The target is a TPR repeat protein from Shewanella.

Target sequence: MQLNGDEMENWQQLMNSGNQHFKEAAWLDAQYCYQQAVSLIENEWSHQLSDRELLFAWIAGMHNLAHLYESQHQSEMALHYLKHAHKQVQTLSADDSVCAEVRSSAFNSLSLTIPPLLDFAKRHPICDDCVSALEDTAASLGGQSSALH

Starting antibody Fv (H: marks heavy-chain and L: light-chain residues, numbered sequentially along each chain): VH: DVQLQESGPSLVKPSQTLSLTCSVTGDSVRRGSLSWIRKFPGNRLEYMGYVFFRLIPEYNPSLKSRISITRDTSKNQYYLDLNSVTTEDTATYYCANRNTDYWGQGTLVTVSA VL: DIVLTQSPATLSVTPGNSVSLSCRASQSVFHNLHWYQQKSHESPRLLIKYTVYRESGIPSRFRGRGRGTRFRLSINSVETEDFGMYFCQQSQFFPYTFGGGTKLEIK

Backbone model:
């Protein structure tokens, strides 16, 4: 795929192109598309922190990059992106300087960032304390999410 | 396009705090993150750190106890504070967006007694 | 930290000839290797991201290649505007690091 310098690409188009390249095993093109999509999402999200679609898209971008790296046997980089997604969302969920809506949306999104880390831990060793912390947080989400049933 | 411009003192005494401002302008791109990079005499570049909108700064471990990167979104400004400077901190300081495709003009800071 | 070693330190060339600049990483950076140009009294200018992708406005005579630990920047038919410093930079692991630079100068 070729992008000209003046062409306006939205992040949805880039994410879809990345997914297509991934299916074709065009790893460099997939990575480039995902990185460009994430950059656009981050720029837009920084000014609309309460936009849940952008938050979910950002998490998806991080997970797409992690999956891409794992598919190329770069498990250390895969873990980096999974942990980055989780750490950022976790930090946002506890940030007193943002409104409660943003904190609550981030907290609920931990249900998206924790399972891929636990699944990764099944395939690749990570520290026992790290796994325990994730499992404790997941149990906490289960209790709080059940209040919404 | 985005425009970045560094400002601050050109001369700082050893043991003081070096404080720089990066001003961001441009209507077509909104800023969520910013990096500070410095270039020493002899053309060595060092990535100092970045801030990702308002959440998590990442600092070069070699600077972690001395560096602070902050921002004021109402002014579209980012700030670099480097404490306890020595002559080894003499460099041209640049701000750049996180992806480093837009750079400021740079500002030379000399640390001298 | 990942050390990037650029060679040669200085490269003298007559305009019209082609050159190739080397960047070697102390450990794999996959494709997360970027090239910058810096002319005298100017800020660094991003030329190529992710080993091969030219930035908007960069002439096609600039081409990048490589993977893992070994990378090259080629400039076909060097023009007088191309003289200056060239840096590689990796973004695989923080802190991101730069190479020591190659000075491209007129022969």
């Amino acid at each position: 795929m070729q992008l000209n310098g003046d062409e306006m690409e939205n992040w949805q188009q880039l994410m879809n192109s990345g997914n297509q390249h991934f299916k074709e095993a065009a790893w460099l093109d997939a990575q480039y598309c995902y990185q460009q999509a994430v950059s656009l999402i981050e720029n837009e999200w920084s000014h609309q922190l309460s936009d849940r679609e952008l938050l979910f898209a950002w998490i998806a971008g991080m997970h797409n990059l992690a999956h891409l790296y794992e598919s190329q046997h770069q498990s250390e980089m895969a873990l980096h992106y999974l942990k980055h997604a989780h750490k950022q969302v976790q930090t946002l969920s506890a940030d007193d300087s943002v409104c409660a809506e943003v904190r609550s949306s981030a907290f609920n999104s931990l249900s998206l960032t924790i399972p891929p880390l636990l699944d990764f831990a099944k395939r690749h060793p990570i520290c026992d304390d790290c796994v325990s912390a994730l499992e404790d947080t997941a149990a906490s989400l289960g209790g709080q999410s059940s209040a919404l049933h | 396009d985005v425009q970045l411009q560094e400002s601050g003192p050109s001369l700082v005494k050893p043991s003081q705090t070096l404080s720089l401002t990066c001003s961001v302008t441009g209507d077509s791109v909104r800023r969520g993150s910013l990096s500070w990079i410095r270039k020493f005499p002899g053309n060595r570049l060092e990535y100092m750190g970045y801030v990702f909108f308002r959440l998590i700064p990442e600092y070069n471990p070699s600077l972690k106890s001395r560096i602070s990167i902050t921002r004021d979104t109402s002014k579209n400004q980012y700030y670099l504070d480097l404490n306890s400077v020595t002559t080894e901190d003499t460099a041209t300081y640049y701000c750049a967006n996180r992806n480093t495709d837009y750079w400021g003009q740079g500002t030379l800071v000399t640390v001298s007694a | 930290d990942i050390v990037l070693t650029q060679s040669p330190a200085t490269l003298s060339v007559t305009p019209g000839n082609s050159v190739s600049l080397s960047c070697r990483a102390s450990q794999s950076v996959f494709h997360n290797l970027h090239w910058y140009q810096q002319k005298s009294h100017e800020s660094p200018r991003l030329l190529i991201k992710y080993t091969v992708y030219r930035e908007s406005g960069i002439p096609s005579r600039f081409r990048g290649r490589g993977r893992g630990t070994r990378f090259r920047l080629s400039i076909n038919s060097v023009e007088t505007e191309d003289f200056g410093m060239y840096f590689c930079q990796q973004s695989q692991f923080f802190p991101y690091t730069f190479g020591g630079g190659t000075k491209l100068e007129i022969k």

Every structure and every effect on binding described here comes from computation, with none measured in an experiment.

Trial 1 combines H:I56G in CDR-H2 with L:F93L in CDR-L3, and predicted affinity stays about the same. H:I56 lies against target K87 and T91, and L:F93 against target E76 and M77; neither replacement keeps a steady contact. H:F53 and H:L55 also lose some packing. New contacts, from H:R31 to target H47 and from H:F52 to target H84, may make up the difference. The starting sequence remains the working design.

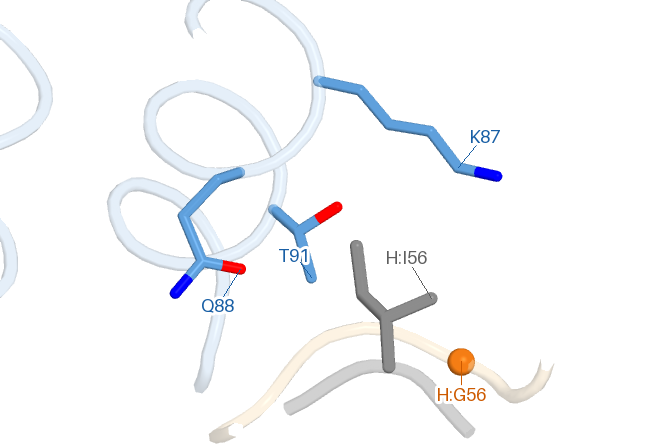
H:I56G near target K87, Q88 and T91, with the old side chain in gray, the new one in orange and target residues in blue. Each close-up shows one of several predicted models, with close polar atoms joined by dashes; only those that persist from model to model count as bonds in the text.

Trial 2 tests H:F52G alone. Predicted affinity decreases. The phenylalanine rests on target E42 and W45, and glycine has nothing to put in its place. The loss spreads along CDR-H2: H:F53 leaves target S46 and L49, and H:R54 loses its hydrogen bond to target S97. The ring probably both covers the target surface and positions its neighbors, so it stays.

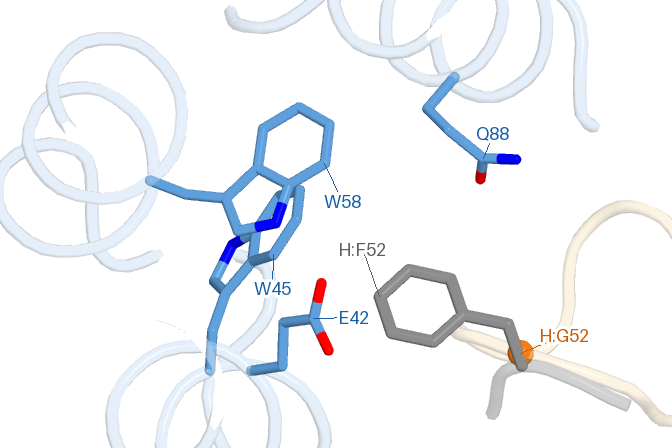
H:F52G with target E42, W45, W58 and Q88.

With L:N32Y and L:S56Y in trial 3, predicted affinity decreases sharply. L:N32 in CDR-L1 hydrogen-bonds to target Q31 and Y69, whereas L:S56 in CDR-L2 only grazes target G5. The variant cannot be placed reliably on the target, so its contacts are unknown. A tyrosine may be too large for the asparagine's polar site, though this pair alone cannot assign blame. Both edits are dropped.

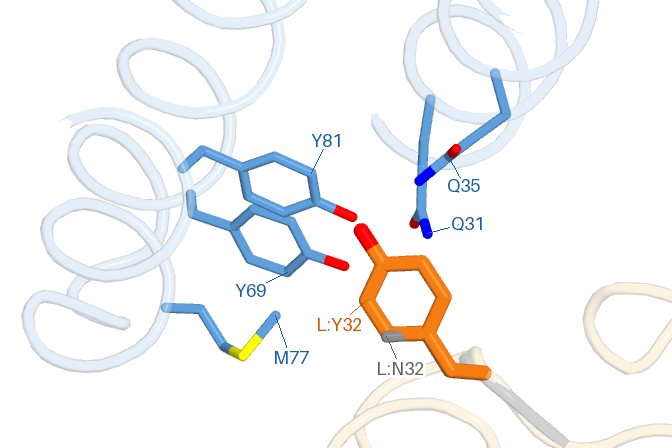
L:N32Y, laid onto the earlier design's pose, with target Q31, Q35, Y69, M77 and Y81.

Trial 4 makes L:H31Y in CDR-L1, and predicted affinity increases. Histidine and tyrosine both pack against target L28, so no new partner accounts for the gain. A plausible reading is that the larger ring, with its hydroxyl, suits this spot beside the leucine better. L:Y31 joins the working design.

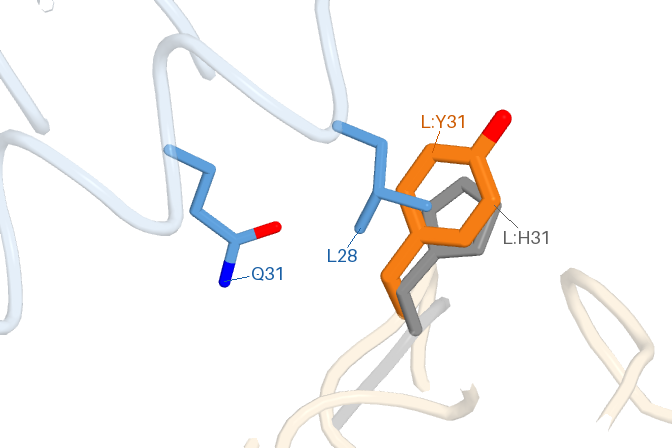
L:H31Y beside target L28 and Q31.

L:Y50F, in trial 5, leaves predicted affinity essentially unchanged. In the working design this CDR-L2 tyrosine packs on target Y32 and Q35 and hydrogen-bonds to the latter. Phenylalanine keeps the packing and gives up the bond, while H:F52 picks up target W58 and H:F53 picks up target E42. The ring seems to matter more than the hydroxyl here. The tyrosine is retained.

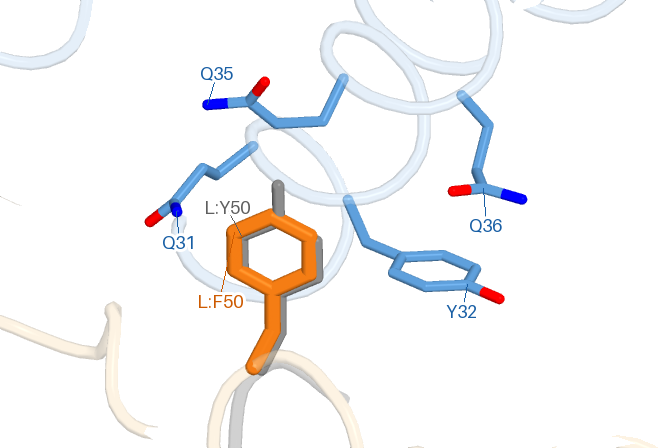
L:Y50F among target Q31, Y32, Q35 and Q36.

Trial 6 pairs H:R30G in CDR-H1 with L:S28D in CDR-L1. The result is an increase in predicted affinity. H:R30 makes a backbone hydrogen bond to target H47, and the glycine has no steady contact. Meanwhile L:S28, which only brushes target Q74, becomes an aspartate that hydrogen-bonds to it. A carboxylate is a good acceptor for a glutamine amide, which makes this an appealing explanation, but neither edit is tested separately. Both are carried forward.

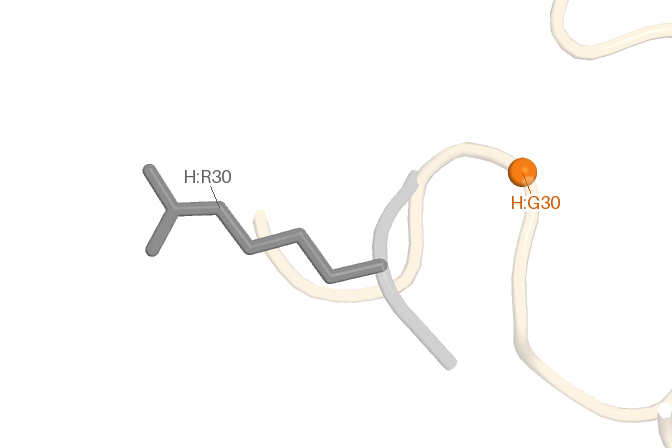
H:R30G, with the old binder laid onto the new pose and no target residue close enough to draw.

In trial 7, H:R31G and L:Q92G together increase predicted affinity. H:R31 packs on target H47, while its glycine replacement sits lightly by target E42, N43 and S46. In CDR-L3, L:Q92 hydrogen-bonds to target Q74 and packs on M77, which the glycine only skims. L:N32 also loses its bond to target Y69. In exchange, L:F30 and L:F93 both gain packing on target M77. Removing the glutamine may let these rings settle around the methionine, although the heavy-chain edit could contribute too. Both glycines enter the working design.

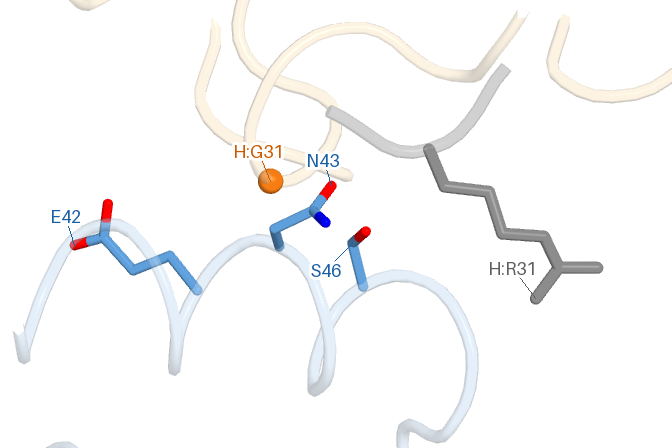
H:R31G, with the old binder laid onto the new pose, near target E42, N43 and S46.

Trial 8 brings H:V29S and H:R54Y, with no appreciable change in predicted affinity. Valine and serine at H:29 are equally marginal to target N43. H:R54 hydrogen-bonds to target S97, including its backbone, whereas tyrosine packs on target L49 and V98 instead; H:F52 also loses target W58. This looks like a roughly even trade of polar contacts for nonpolar ones. Neither edit is kept.

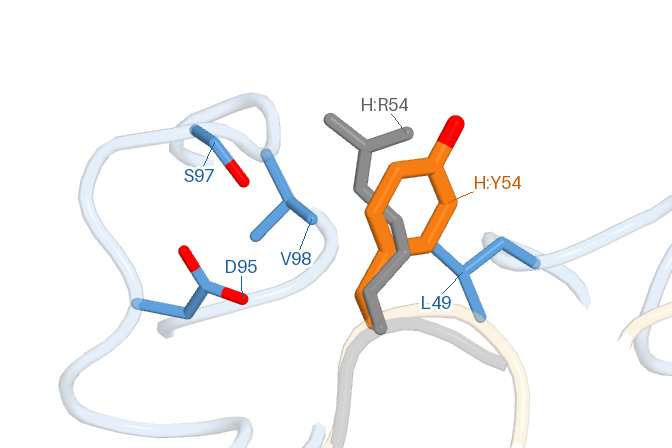
H:R54Y with target L49, D95, S97 and V98.

Trial 9 tries H:R54Y again, now with H:R98S in CDR-H3. Predicted affinity holds about level. The tyrosine makes the same exchange as before, and the serine gives up the packing and salt bridge of H:R98 with target E42. The contacts do not explain why this costs so little, though a salt bridge can be worth less than it looks, since both charges must shed water to form it. The working design keeps both arginines.

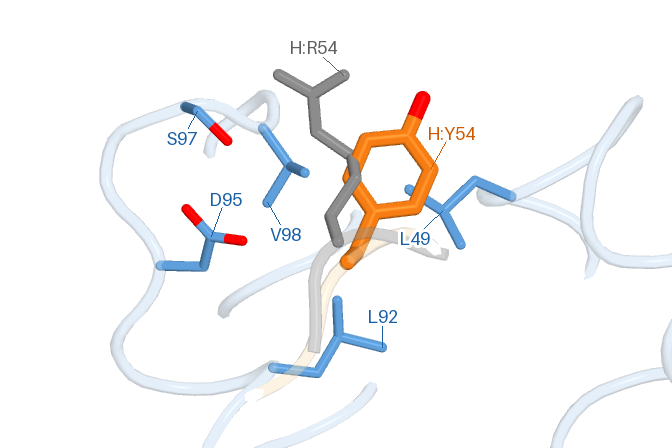
H:R54Y with target L49, L92, D95, S97 and V98.

Trial 10 isolates L:S56Y, and predicted affinity barely moves. Neither serine nor tyrosine has a steady target contact, and the edit is set aside. Its harmlessness here points to L:N32Y as the likely cause of the drop in trial 3, although the background has changed since then.

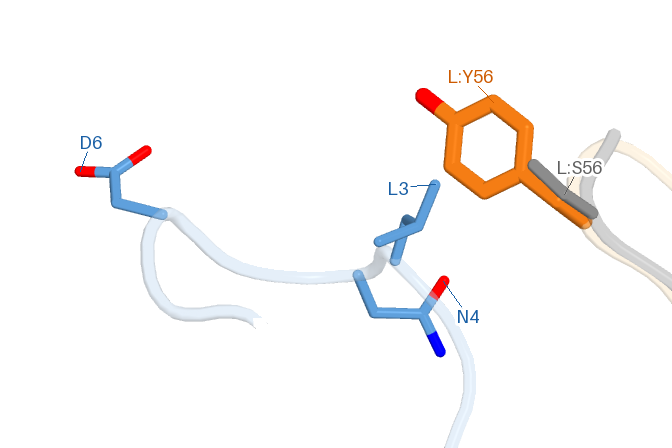
L:S56Y near target L3, N4 and D6.

For H:G31Y in trial 11, predicted affinity is again about the same. Glycine is in faint contact with target E42, N43 and S46, and tyrosine only with N43. The ring appears to be tolerated without finding a surface to cover, so glycine stays.

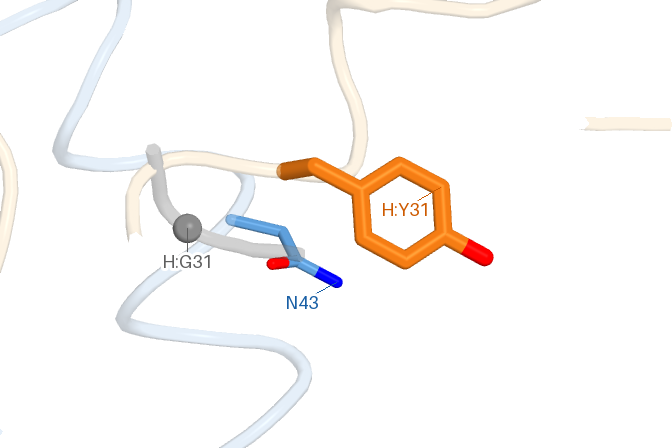
H:G31Y, with the old binder laid onto the new pose, next to target N43.

Trial 12 introduces L:G92F, which decreases predicted affinity. Where glycine hardly reaches target M77, phenylalanine packs on target Y69, Q74 and M77, and L:N32 regains its bond to Y69. However, L:F30 loses its hold on target M77. The new ring seems to compete with an existing one, a reminder that extra contacts at the edited position can cost more next door. Glycine is retained.

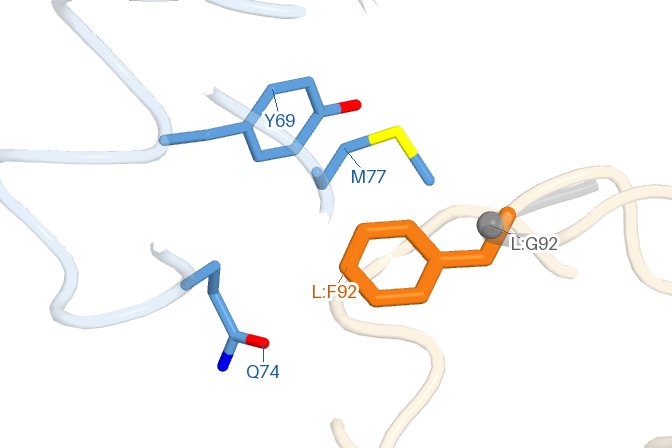
L:G92F against target Y69, Q74 and M77.

H:S28M and L:N32D make up trial 13, and predicted affinity shows no real change. H:S28 brushes target N43 and H47, and methionine brushes only N43. At L:32, aspartate keeps the hydrogen bond to target Q31, adds one to Y69 and packs on Y69 and M77. Being nearly the shape of asparagine, it probably fits the same space, with the cost of burying a charge perhaps offsetting the added contacts. Neither edit is adopted.

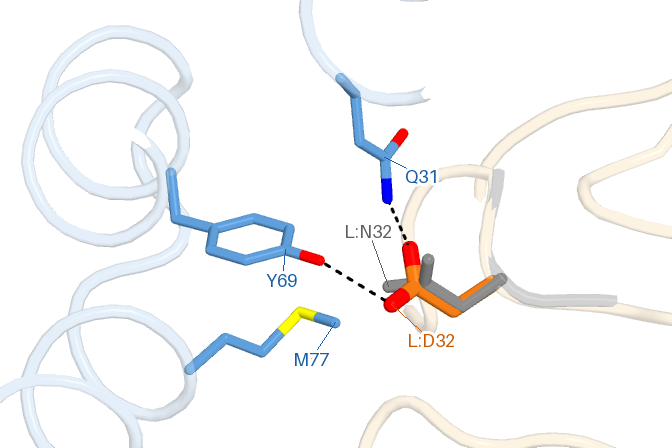
L:N32D with target Q31, Y69 and M77.

Trial 14 puts two aromatics into CDR-H2, H:L55Y and H:I56F. Predicted affinity remains comparable. H:L55 packs on target Q88, T91 and L92, while tyrosine takes L92 and D95. H:I56 packs on target K87 and T91, while phenylalanine takes Q88. The larger side chains redistribute contacts around this helix with no evident benefit, and the working design is unchanged.

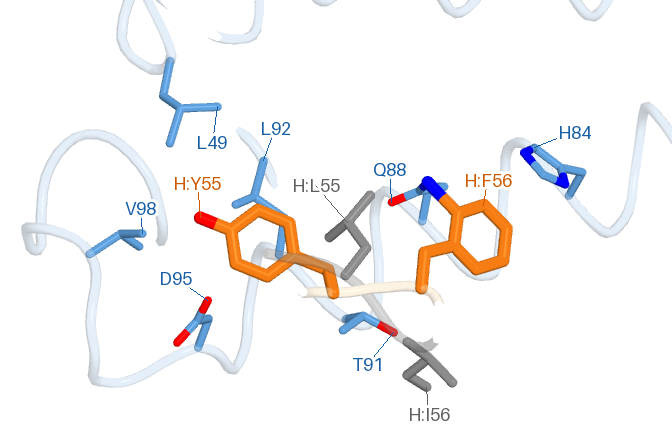
H:L55Y and H:I56F with target L49, H84, Q88, T91, L92, D95 and V98.

Predicted affinity decreases with L:Y31F and L:G92S in trial 15. L:F31 still packs on target L28, and L:S92 now packs on target M77. Nearby, L:D28 loses its bond to target Q74, and L:F30 loses target Q31 and L68. H:R54 gains packing on target L49 and L:N32 bonds to target Y69, evidently without compensating. As in trial 12, a side chain at L:92 coincides with poorer seating of L:F30, but the missing hydroxyl at L:31 could also be responsible. Both edits are discarded.

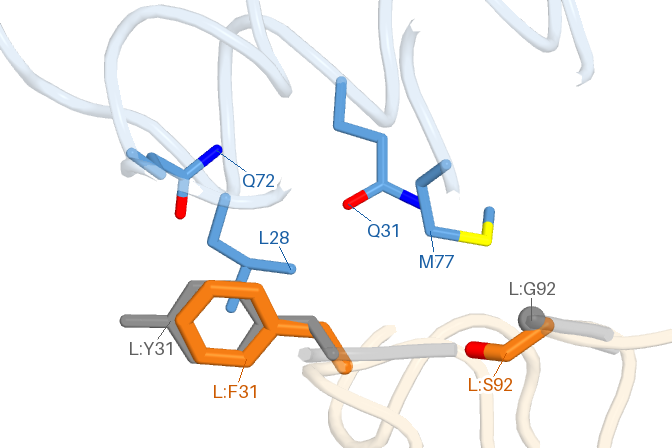
L:Y31F and L:G92S with target L28, Q31, Q72 and M77.

Trial 16 combines L:Y31G with L:Y53V, and there is a large decrease in predicted affinity. Both tyrosines pack on target L28, and L:Y53 in CDR-L2 also packs on target Y32 and hydrogen-bonds to D29. No dependable pose emerges for the variant. Stripping two rings from the same leucine plausibly removes an anchor, though their shares cannot be separated. Both tyrosines stay.

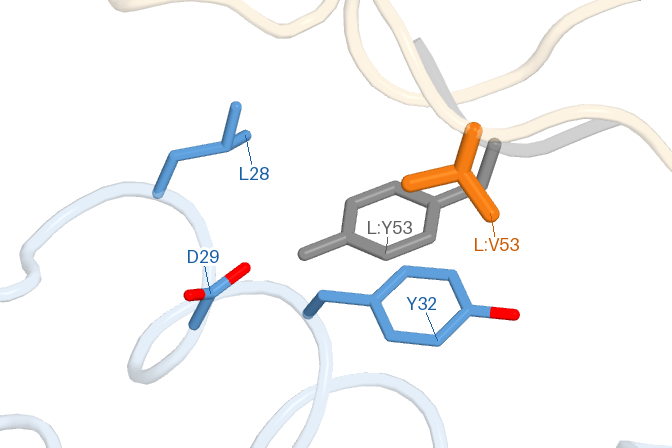
L:Y53V, laid onto the earlier design's pose, with target L28, D29 and Y32.

In trial 17, H:G32Y and L:Y53L decrease predicted affinity steeply. H:G32 in CDR-H1 just reaches target S46, whereas the tyrosine packs on target H47. Leucine at L:53 preserves the packing on target L28 and Y32 but cannot hydrogen-bond to D29. Losing that bond and ring may be costly, or the added bulk may strain CDR-H1. Neither edit is carried forward.

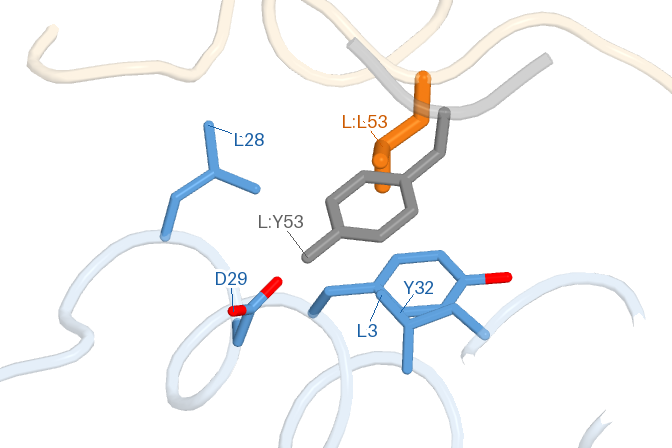
L:Y53L with target L3, L28, D29 and Y32.

The best design overall is the one from trial 7, carrying H:R30G, H:R31G, L:S28D, L:H31Y and L:Q92G. Its predicted affinity is far higher than that of the start, and its interface is modelled with confidence.

Final sequence: VH: DVQLQESGPSLVKPSQTLSLTCSVTGDSVGGGSLSWIRKFPGNRLEYMGYVFFRLIPEYNPSLKSRISITRDTSKNQYYLDLNSVTTEDTATYYCANRNTDYWGQGTLVTVSA VL: DIVLTQSPATLSVTPGNSVSLSCRASQDVFYNLHWYQQKSHESPRLLIKYTVYRESGIPSRFRGRGRGTRFRLSINSVETEDFGMYFCQQSGFFPYTFGGGTKLEIK

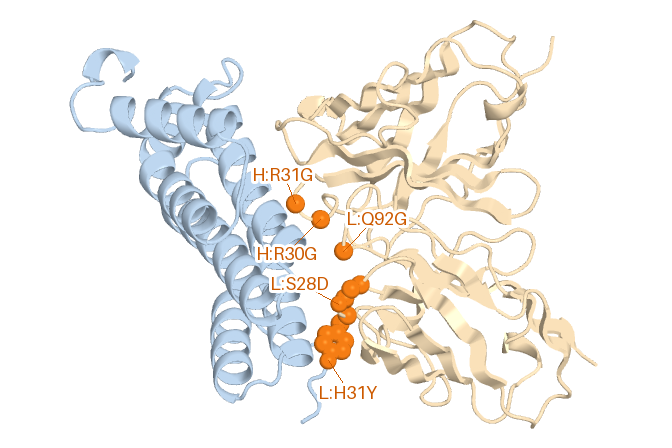
The whole final complex, with the target in pale blue, the binder in pale orange and side chains that differ from the start as orange spheres.

Against this target, the predictions favor aromatic side chains on three patches. Target L28, D29 and Y32 are met by tyrosines at L:31 and L:53, with a ring at L:50 covering target Y32 and Q35. The patch around target Y69 and M77 takes L:F30, with glycine at L:92 apparently leaving it room. Target E42, W45 and W58 take H:F52, with H:F53 alongside. Among the polar contacts, the predictions favor a compact asparagine or aspartate at L:32 facing target Q31, and probably aspartate at L:28 facing target Q74.

There is more latitude at H:54 to H:56, L:56 and L:93, and even in the H:R98 salt bridge, while the arginines at H:30 and H:31 appear dispensable. The predictions argue against removing the H:52 ring or filling L:92 with a bulky side chain. On the weaker evidence of paired edits, they also disfavor tyrosine at L:32 or H:32 and replacing the tyrosines around target L28.